Biochemist: The target is an acyl carrier protein from Bacillaceae, with this sequence: MEINNECFIKILKQFVKQDIEDNWETNLGDLGIDSMASIEVLLEIEENYNISFPDELLTADTFSSAKSLWESLELLLVNEGSENEGIV
The starting nanobody is: EVQLQESGGGLVQAGGSLRLSCAASGRTRGILKMGWFRQAPGKEREFVAEILWLSGITYYADSVKGRFTISRDNAKNTVYLQMNSLKPEDTAVYYCAANRGFDEDSYYWGQGTQVTVSS

Folding the sequences together gives this model.
């Protein structure tokens, strides 16, 4: 099953005026996402993707850019689906 | 326990093209990303390109942007690297790489395929 980042980008556009795709690696704080907005972004992502970020991923590095945040999200999606079904 | 099998390397003249393939087998569920690194004699292994498995998002080293294209076929667990406009500086052993998660022990490497670009 393939996924795309359209939903993720739509979430970020609620908080950032700049084009997310042109700013994929740009620091999110430099795009205007402060501590409060980061919490709101996290909650929107968890709700829309039906996942929970473990404490190990709730770091400044994870939220440093759209790229970092997306890779952490995709890692969770790959591991939750695969490990639950693929071992036995 | 992921095995990676590269193919497609060879000798080509500058300006030419090659297409590398890398098939993953074994315990392939949970692969986060696959990609290519290369190593020229006397140099450190360097990143070339990678693709995220579920989303298909790609990343490239600056030195290959616009000339190389990475793609994948999820059904075959295979990644491809189309190399166009090849330069002598692209001469290296190209290694396929796969990553299954955050754990460093999840990184797997192929044995490499030689690409030689003559002037």
């Amino acid at each position: 099953m393939e996924i795309n980042n359209e939903c993720f980008i739509k979430i970020l556009k609620q908080f950032v005026k700049q084009d997310i795709e042109d700013n994929w690696e740009t620091n999110l704080g430099d795009l205007g996402i402060d501590s409060m907005a980061s919490i709101e972004v996290l909650l929107e992502i968890e709700e829309n993707y039906n996942i929970s970020f473990p404490d190990e991923l709730l770091t400044a590095d994870t939220f440093s850019s759209a790229k970092s945040l997306w890779e952490s999200l995709e890692l969770l999606l790959v591991n939750e689906g695969s490990e639950n079904e693929g071992i036995v | 326990e992921v095995q990676l099998q590269e193919s497609g390397g060879g000798l080509v003249q500058a300006g030419g093209s090659l297409r590398l393939s890398c098939a993953a087998s074994g315990r392939t569920r949970g692969i986060l990303k696959m990609g290519w690194f290369r190593q020229a004699p006397g140099k450190e292994r360097e990143f070339v390109a990678e693709i995220l498995w579920l989303s298909g998002i790609t990343y490239y080293a600056d030195s290959v942007k616009g000339r190389f294209t990475i793609s994948r076929d999820n059904a075959k667990n295979t990644v491809y690297l189309q190399m166009n406009s090849l330069k002598p500086e692209d001469t290296a052993v190209y290694y396929c790489a796969a990553n299954r998660g955050f754990d460093e022990d999840s990184y797997y490497w192929g044995q490499g395929t030689q690409v030689t670009v003559s002037s």

Structural biologist: All structures and binding effects here are computed, and none has been checked by experiment.

Biochemist: Numbering straight along each chain, what does F102V do in the nanobody's CDR3?

Structural biologist: F102 has no known partners, because the starting design has no reliable placement on the target. The mutant ranks worse. Its placement is also uncertain, so contacts cannot explain the loss.

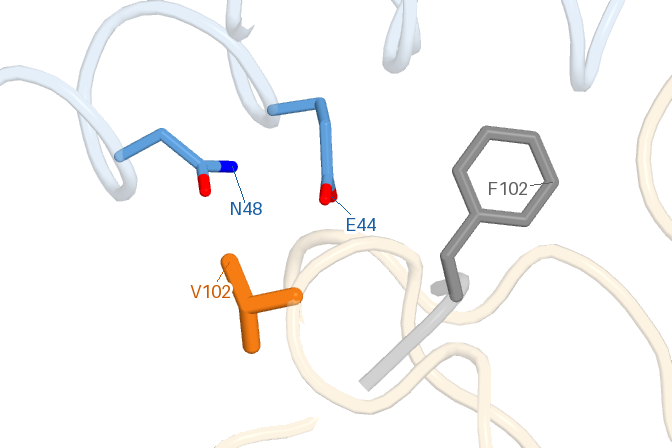
F102V near target E44 and N48, with the old side chain gray, the new one orange and target residues blue. Throughout, dashed lines are the polar contacts of just the one model drawn; the discussion ignores those that don't recur across predictions.

Biochemist: And S55T+F102G, in CDR2 and CDR3?

Structural biologist: Neither original residue has contacts we can trust. The pair comes out behind in the prediction. Still without a dependable pose, we cannot blame either mutation, and the starting design remains the current lead.

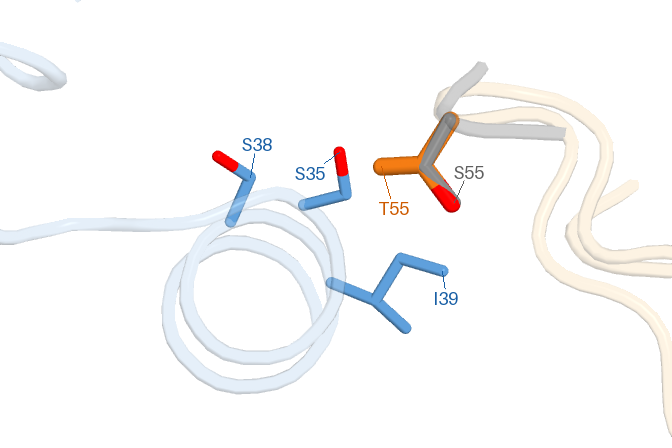
S55T with target S35, S38 and I39.

Biochemist: What about R29K+I31V in CDR1?

Structural biologist: The old contacts are again unknown. Predicted affinity rises, and this becomes the current lead. The nanobody now has a defined pose, with K29 grazing target S82 and V31 grazing target V78. Such faint contacts hardly explain the gain, and neither mutation can take sole credit.

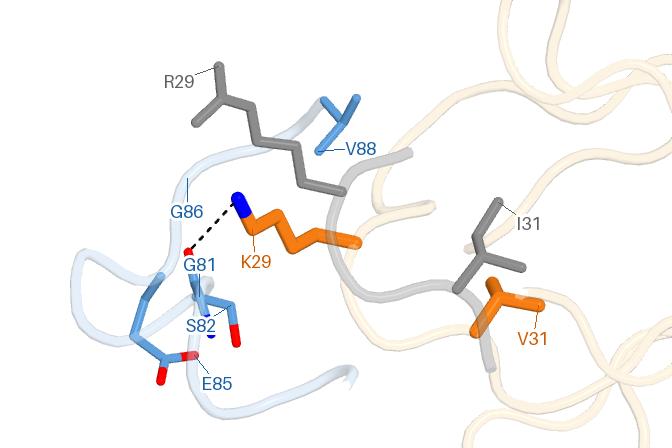
R29K+I31V with target G81, S82, E85, G86 and V88.

Biochemist: How does G26N+S55G fare?

Structural biologist: G26, in CDR1, has no lasting contact, while S55 rests against target W70 and hydrogen-bonds to target E74 through both side chain and backbone. The mutant ranks far worse and has no reliable pose. Losing the serine hydroxyl is a plausible cause, though G26N may contribute.

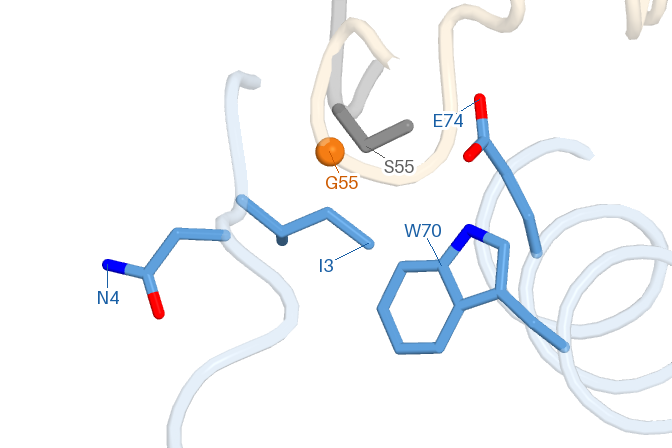
S55G with target I3, N4, W70 and E74.

Biochemist: Next is Y59H+G101R.

Structural biologist: Y59, in CDR2, hydrogen-bonds to target W24 and lies against both W24 and K67. G101, in CDR3, just brushes target L75. Predicted affinity falls sharply, and the placement becomes uncertain. Histidine may lack tyrosine's reach, or arginine may crowd the interface.

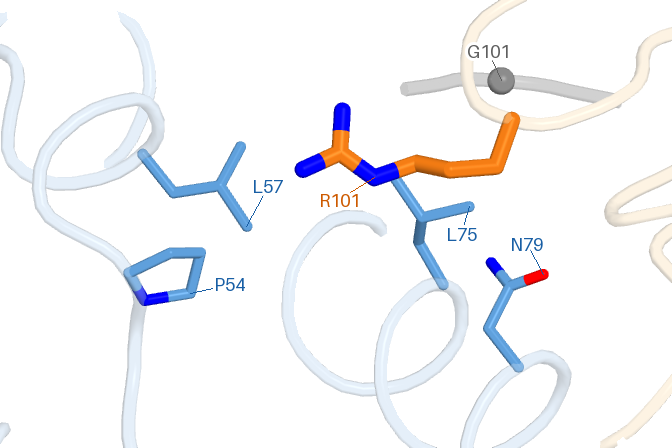
G101R with target P54, L57, L75 and N79.

Biochemist: And Y59H+G101I?

Structural biologist: The same contacts with target W24, K67 and L75 are at stake. This also comes out far behind in the prediction, with no settled pose. Y59H is common to both mutants, but both also put bulk where glycine was, so either position could be responsible.

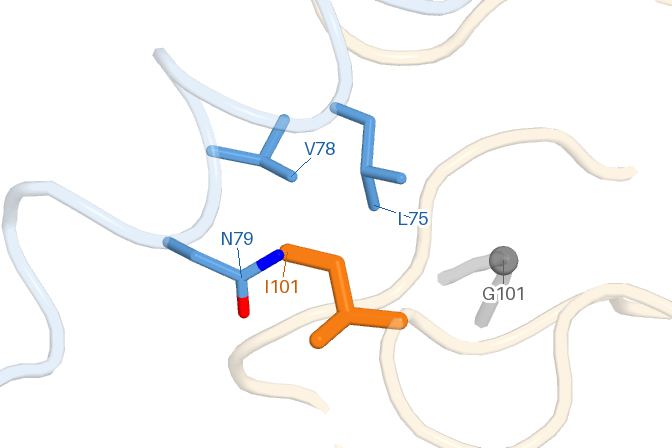
G101I with target L75, V78 and N79.

Biochemist: What does D103S do in CDR3?

Structural biologist: D103 makes no consistent target contact. The mutant ranks better and becomes the current lead. S103 makes none either, but its neighbor F102 now packs against target E71 and S72. Removing a negative charge may suit this acidic target, or let the loop settle closer.

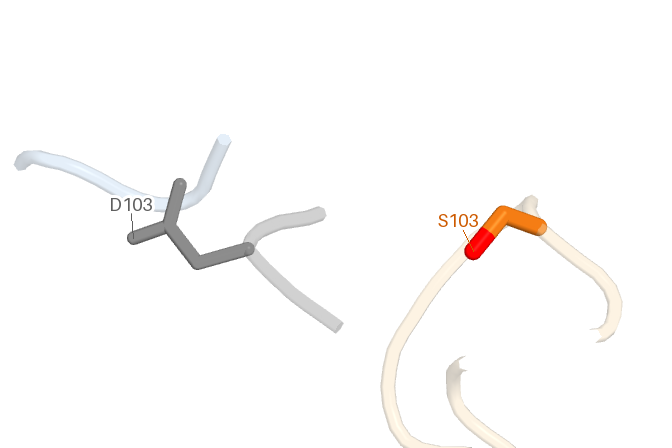
D103S, with no target residue near enough to draw.

Biochemist: What about N99R, also in CDR3?

Structural biologist: N99 has no stable partner on the target. Predicted affinity falls steeply. The pose is no longer trustworthy, so contacts give no explanation, though the long, charged side chain may fit poorly among its present neighbors.

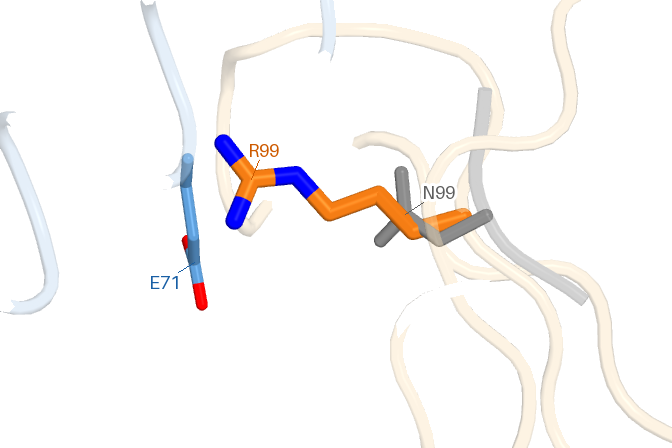
N99R with target E71.

Biochemist: And K29R+N99R?

Structural biologist: In the current lead, K29 rests on target S82, while N99 has no steady contact. The pair ranks far worse, again without a credible pose. N99R alone already does that, so we learn little about position 29.

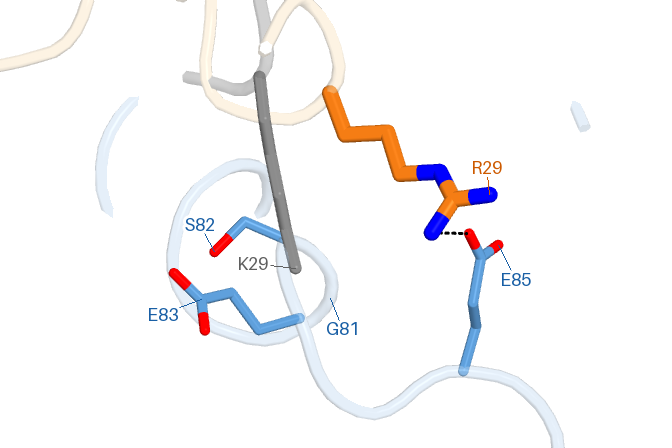
K29R with target G81, S82, E83 and E85.

Biochemist: How does L54I fare in CDR2?

Structural biologist: L54 nestles among target M1, I3, E74, L77 and V78, and its backbone hydrogen-bonds to E74. The mutant comes out far behind in the prediction and cannot be placed reliably. Isoleucine is just as hydrophobic but branches nearer the backbone, so this patch probably selects for shape.

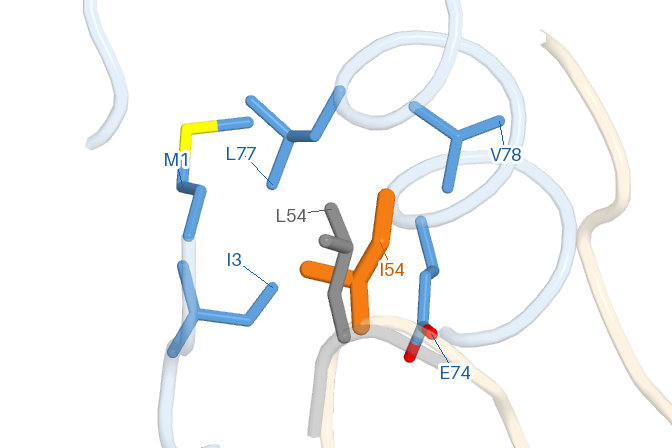
L54I with target M1, I3, E74, L77 and V78.

Biochemist: Next is K33A+N99R.

Structural biologist: K33, in CDR1, forms a salt bridge with target E71, and N99 has no steady contact. Predicted affinity rises sharply, making this the current lead. R99 takes over the salt bridge, while A33 has no lasting contact. K29 gains a hydrogen bond to the backbone of target E80. However, F102 leaves target S72, and nanobody E50 now sits near the like-charged E71.

Since N99R ranks far worse with K33 present, I infer that the two positive side chains compete for the same space, and alanine makes room. We have no K33A single mutant to show its own effect.

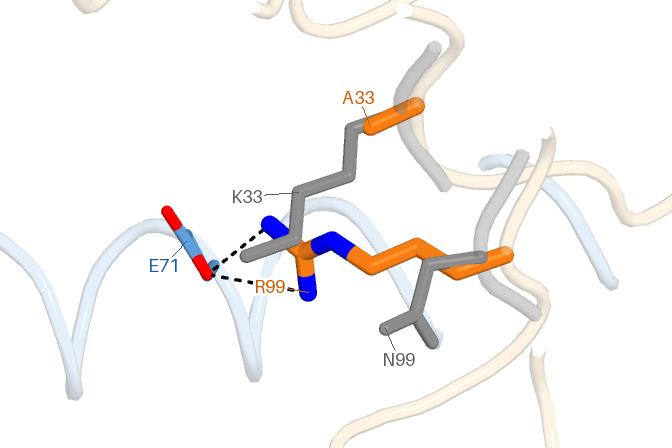
K33A+N99R with target E71.

Biochemist: What does L54D do?

Structural biologist: L54 now packs against target I3, E74, L77 and V78, with backbone hydrogen bonds to I3 and E74. The mutant ranks far worse and has no dependable pose. Aspartate would put a negative charge in a largely hydrophobic patch beside E74, probably a poor match on both counts.

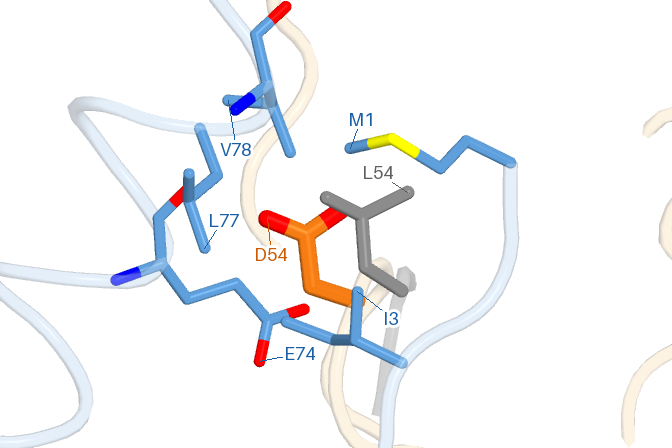
L54D with target M1, I3, E74, L77 and V78.

Biochemist: And L32F+R99N?

Structural biologist: L32, in CDR1, lies against target E74 and L75, and R99 pairs with target E71. Predicted affinity falls a long way. F32 contacts L75 and V78 instead, and N99 makes no steady contact.

Elsewhere, K29 and Y59 lose their hydrogen bonds to target E80 and W24, and L52 leaves E71. Y59 gains packing against E71, and F102 against target L57. With neither K33 nor R99, E71 has no salt bridge, which probably hurts, but L32F may share the blame.

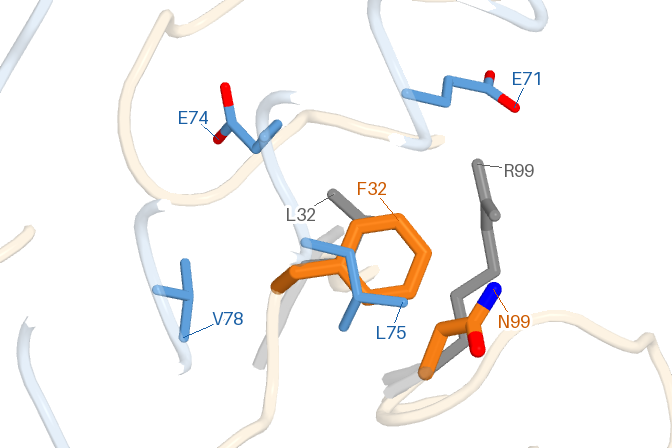
L32F+R99N with target E71, E74, L75 and V78.

Biochemist: What about G30D in CDR1?

Structural biologist: G30 lightly touches target V78 and N79. The mutant comes out far behind in the prediction, with its placement uncertain. There may be no room for a charged side chain there, or the loop may need glycine's flexibility.

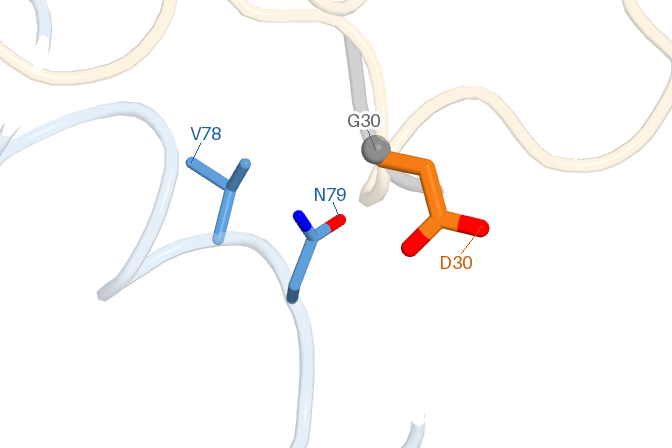
G30D with target V78 and N79.

Biochemist: How does L32I fare?

Structural biologist: It replaces the leucine resting on target E74 and L75. It ranks far worse, and no reliable pose remains. As at position 54, moving the branch point seems to spoil the fit despite similar chemistry.

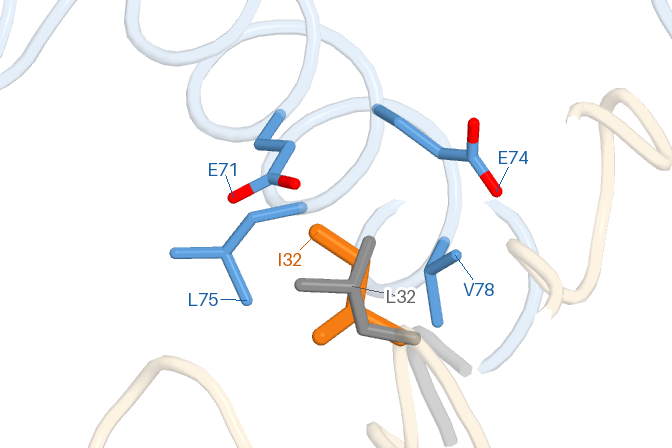
L32I with target E71, E74, L75 and V78.

Biochemist: And L32F alone?

Structural biologist: The same packing on target E74 and L75 is in play. Predicted affinity falls, though less than with L32F+R99N, which supports a role for the R99 salt bridge. F32 trades E74 for V78, and F102 regains target S72. But K29 and Y59 lose hydrogen bonds to target E80 and E71, and nanobody I57 leaves target W24. The larger ring probably nudges the interface out of register.

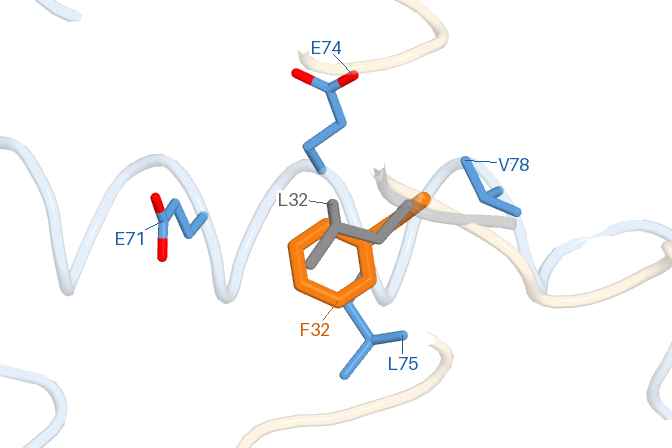
L32F with target E71, E74, L75 and V78.

Biochemist: What does V31I+L54G do?

Structural biologist: V31 only grazes target V78, whereas L54 packs against target I3, E74, L77 and V78 and makes its two backbone hydrogen bonds. The pair ranks far worse, without a convincing pose. Stripping away the leucine side chain is the likelier cause, given the other mutants there, though V31I is not tested separately.

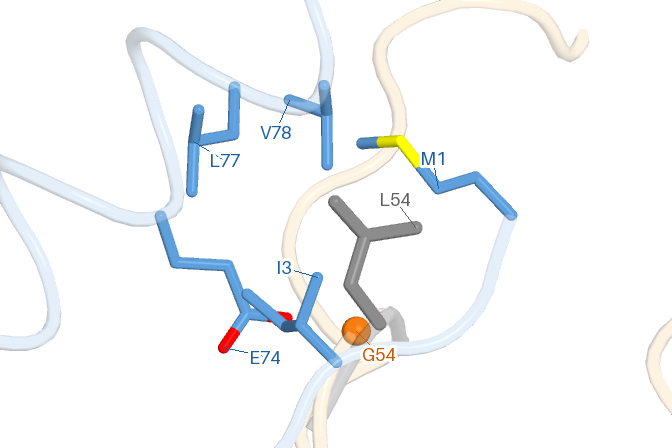
L54G with target M1, I3, E74, L77 and V78.

Biochemist: Which design is best overall?

Structural biologist: The one carrying R29K+I31V+K33A+N99R+D103S. It ranks far better than the start and has a confidently predicted interface. Its sequence is: EVQLQESGGGLVQAGGSLRLSCAASGRTKGVLAMGWFRQAPGKEREFVAEILWLSGITYYADSVKGRFTISRDNAKNTVYLQMNSLKPEDTAVYYCAARRGFSEDSYYWGQGTQVTVSS

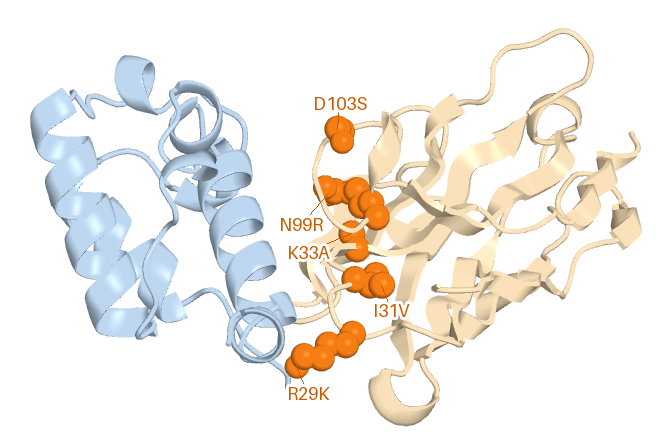
The final complex, with the target pale blue, the nanobody pale orange and side chains that differ from the start as orange spheres.

Biochemist: So what does this target want from a binder?

Structural biologist: The predictions favor a close fit along the target helix bearing W70, E71, E74, L75 and V78. CDR2 supplies much of it. L54 fills the hydrophobic patch by target I3, L77 and V78, while the backbone of residues 53 to 55 and the small S55 hydroxyl hydrogen-bond to E74. L52 rests on E71 and E74, I57 covers target W24 and W70, and Y59 offers a ring to W24 and K67 and hydrogen bonds to W24 and E71.

From the other loops, they favor leucine at 32 against target E74 and L75, F102 against E71 and L75, and K29 reaching E80 and S82. E71 appears to want one positive partner, best supplied by arginine at 99 with a small alanine at 33. Glycine suits position 30, and serine is preferred to aspartate at 103.

They disfavor combining K33 with R99, adding aspartate at 30 or 54, and replacing either L32 or L54, even with isoleucine. Changes to S55, Y59 and G101 also look risky, although those appear only in double mutants.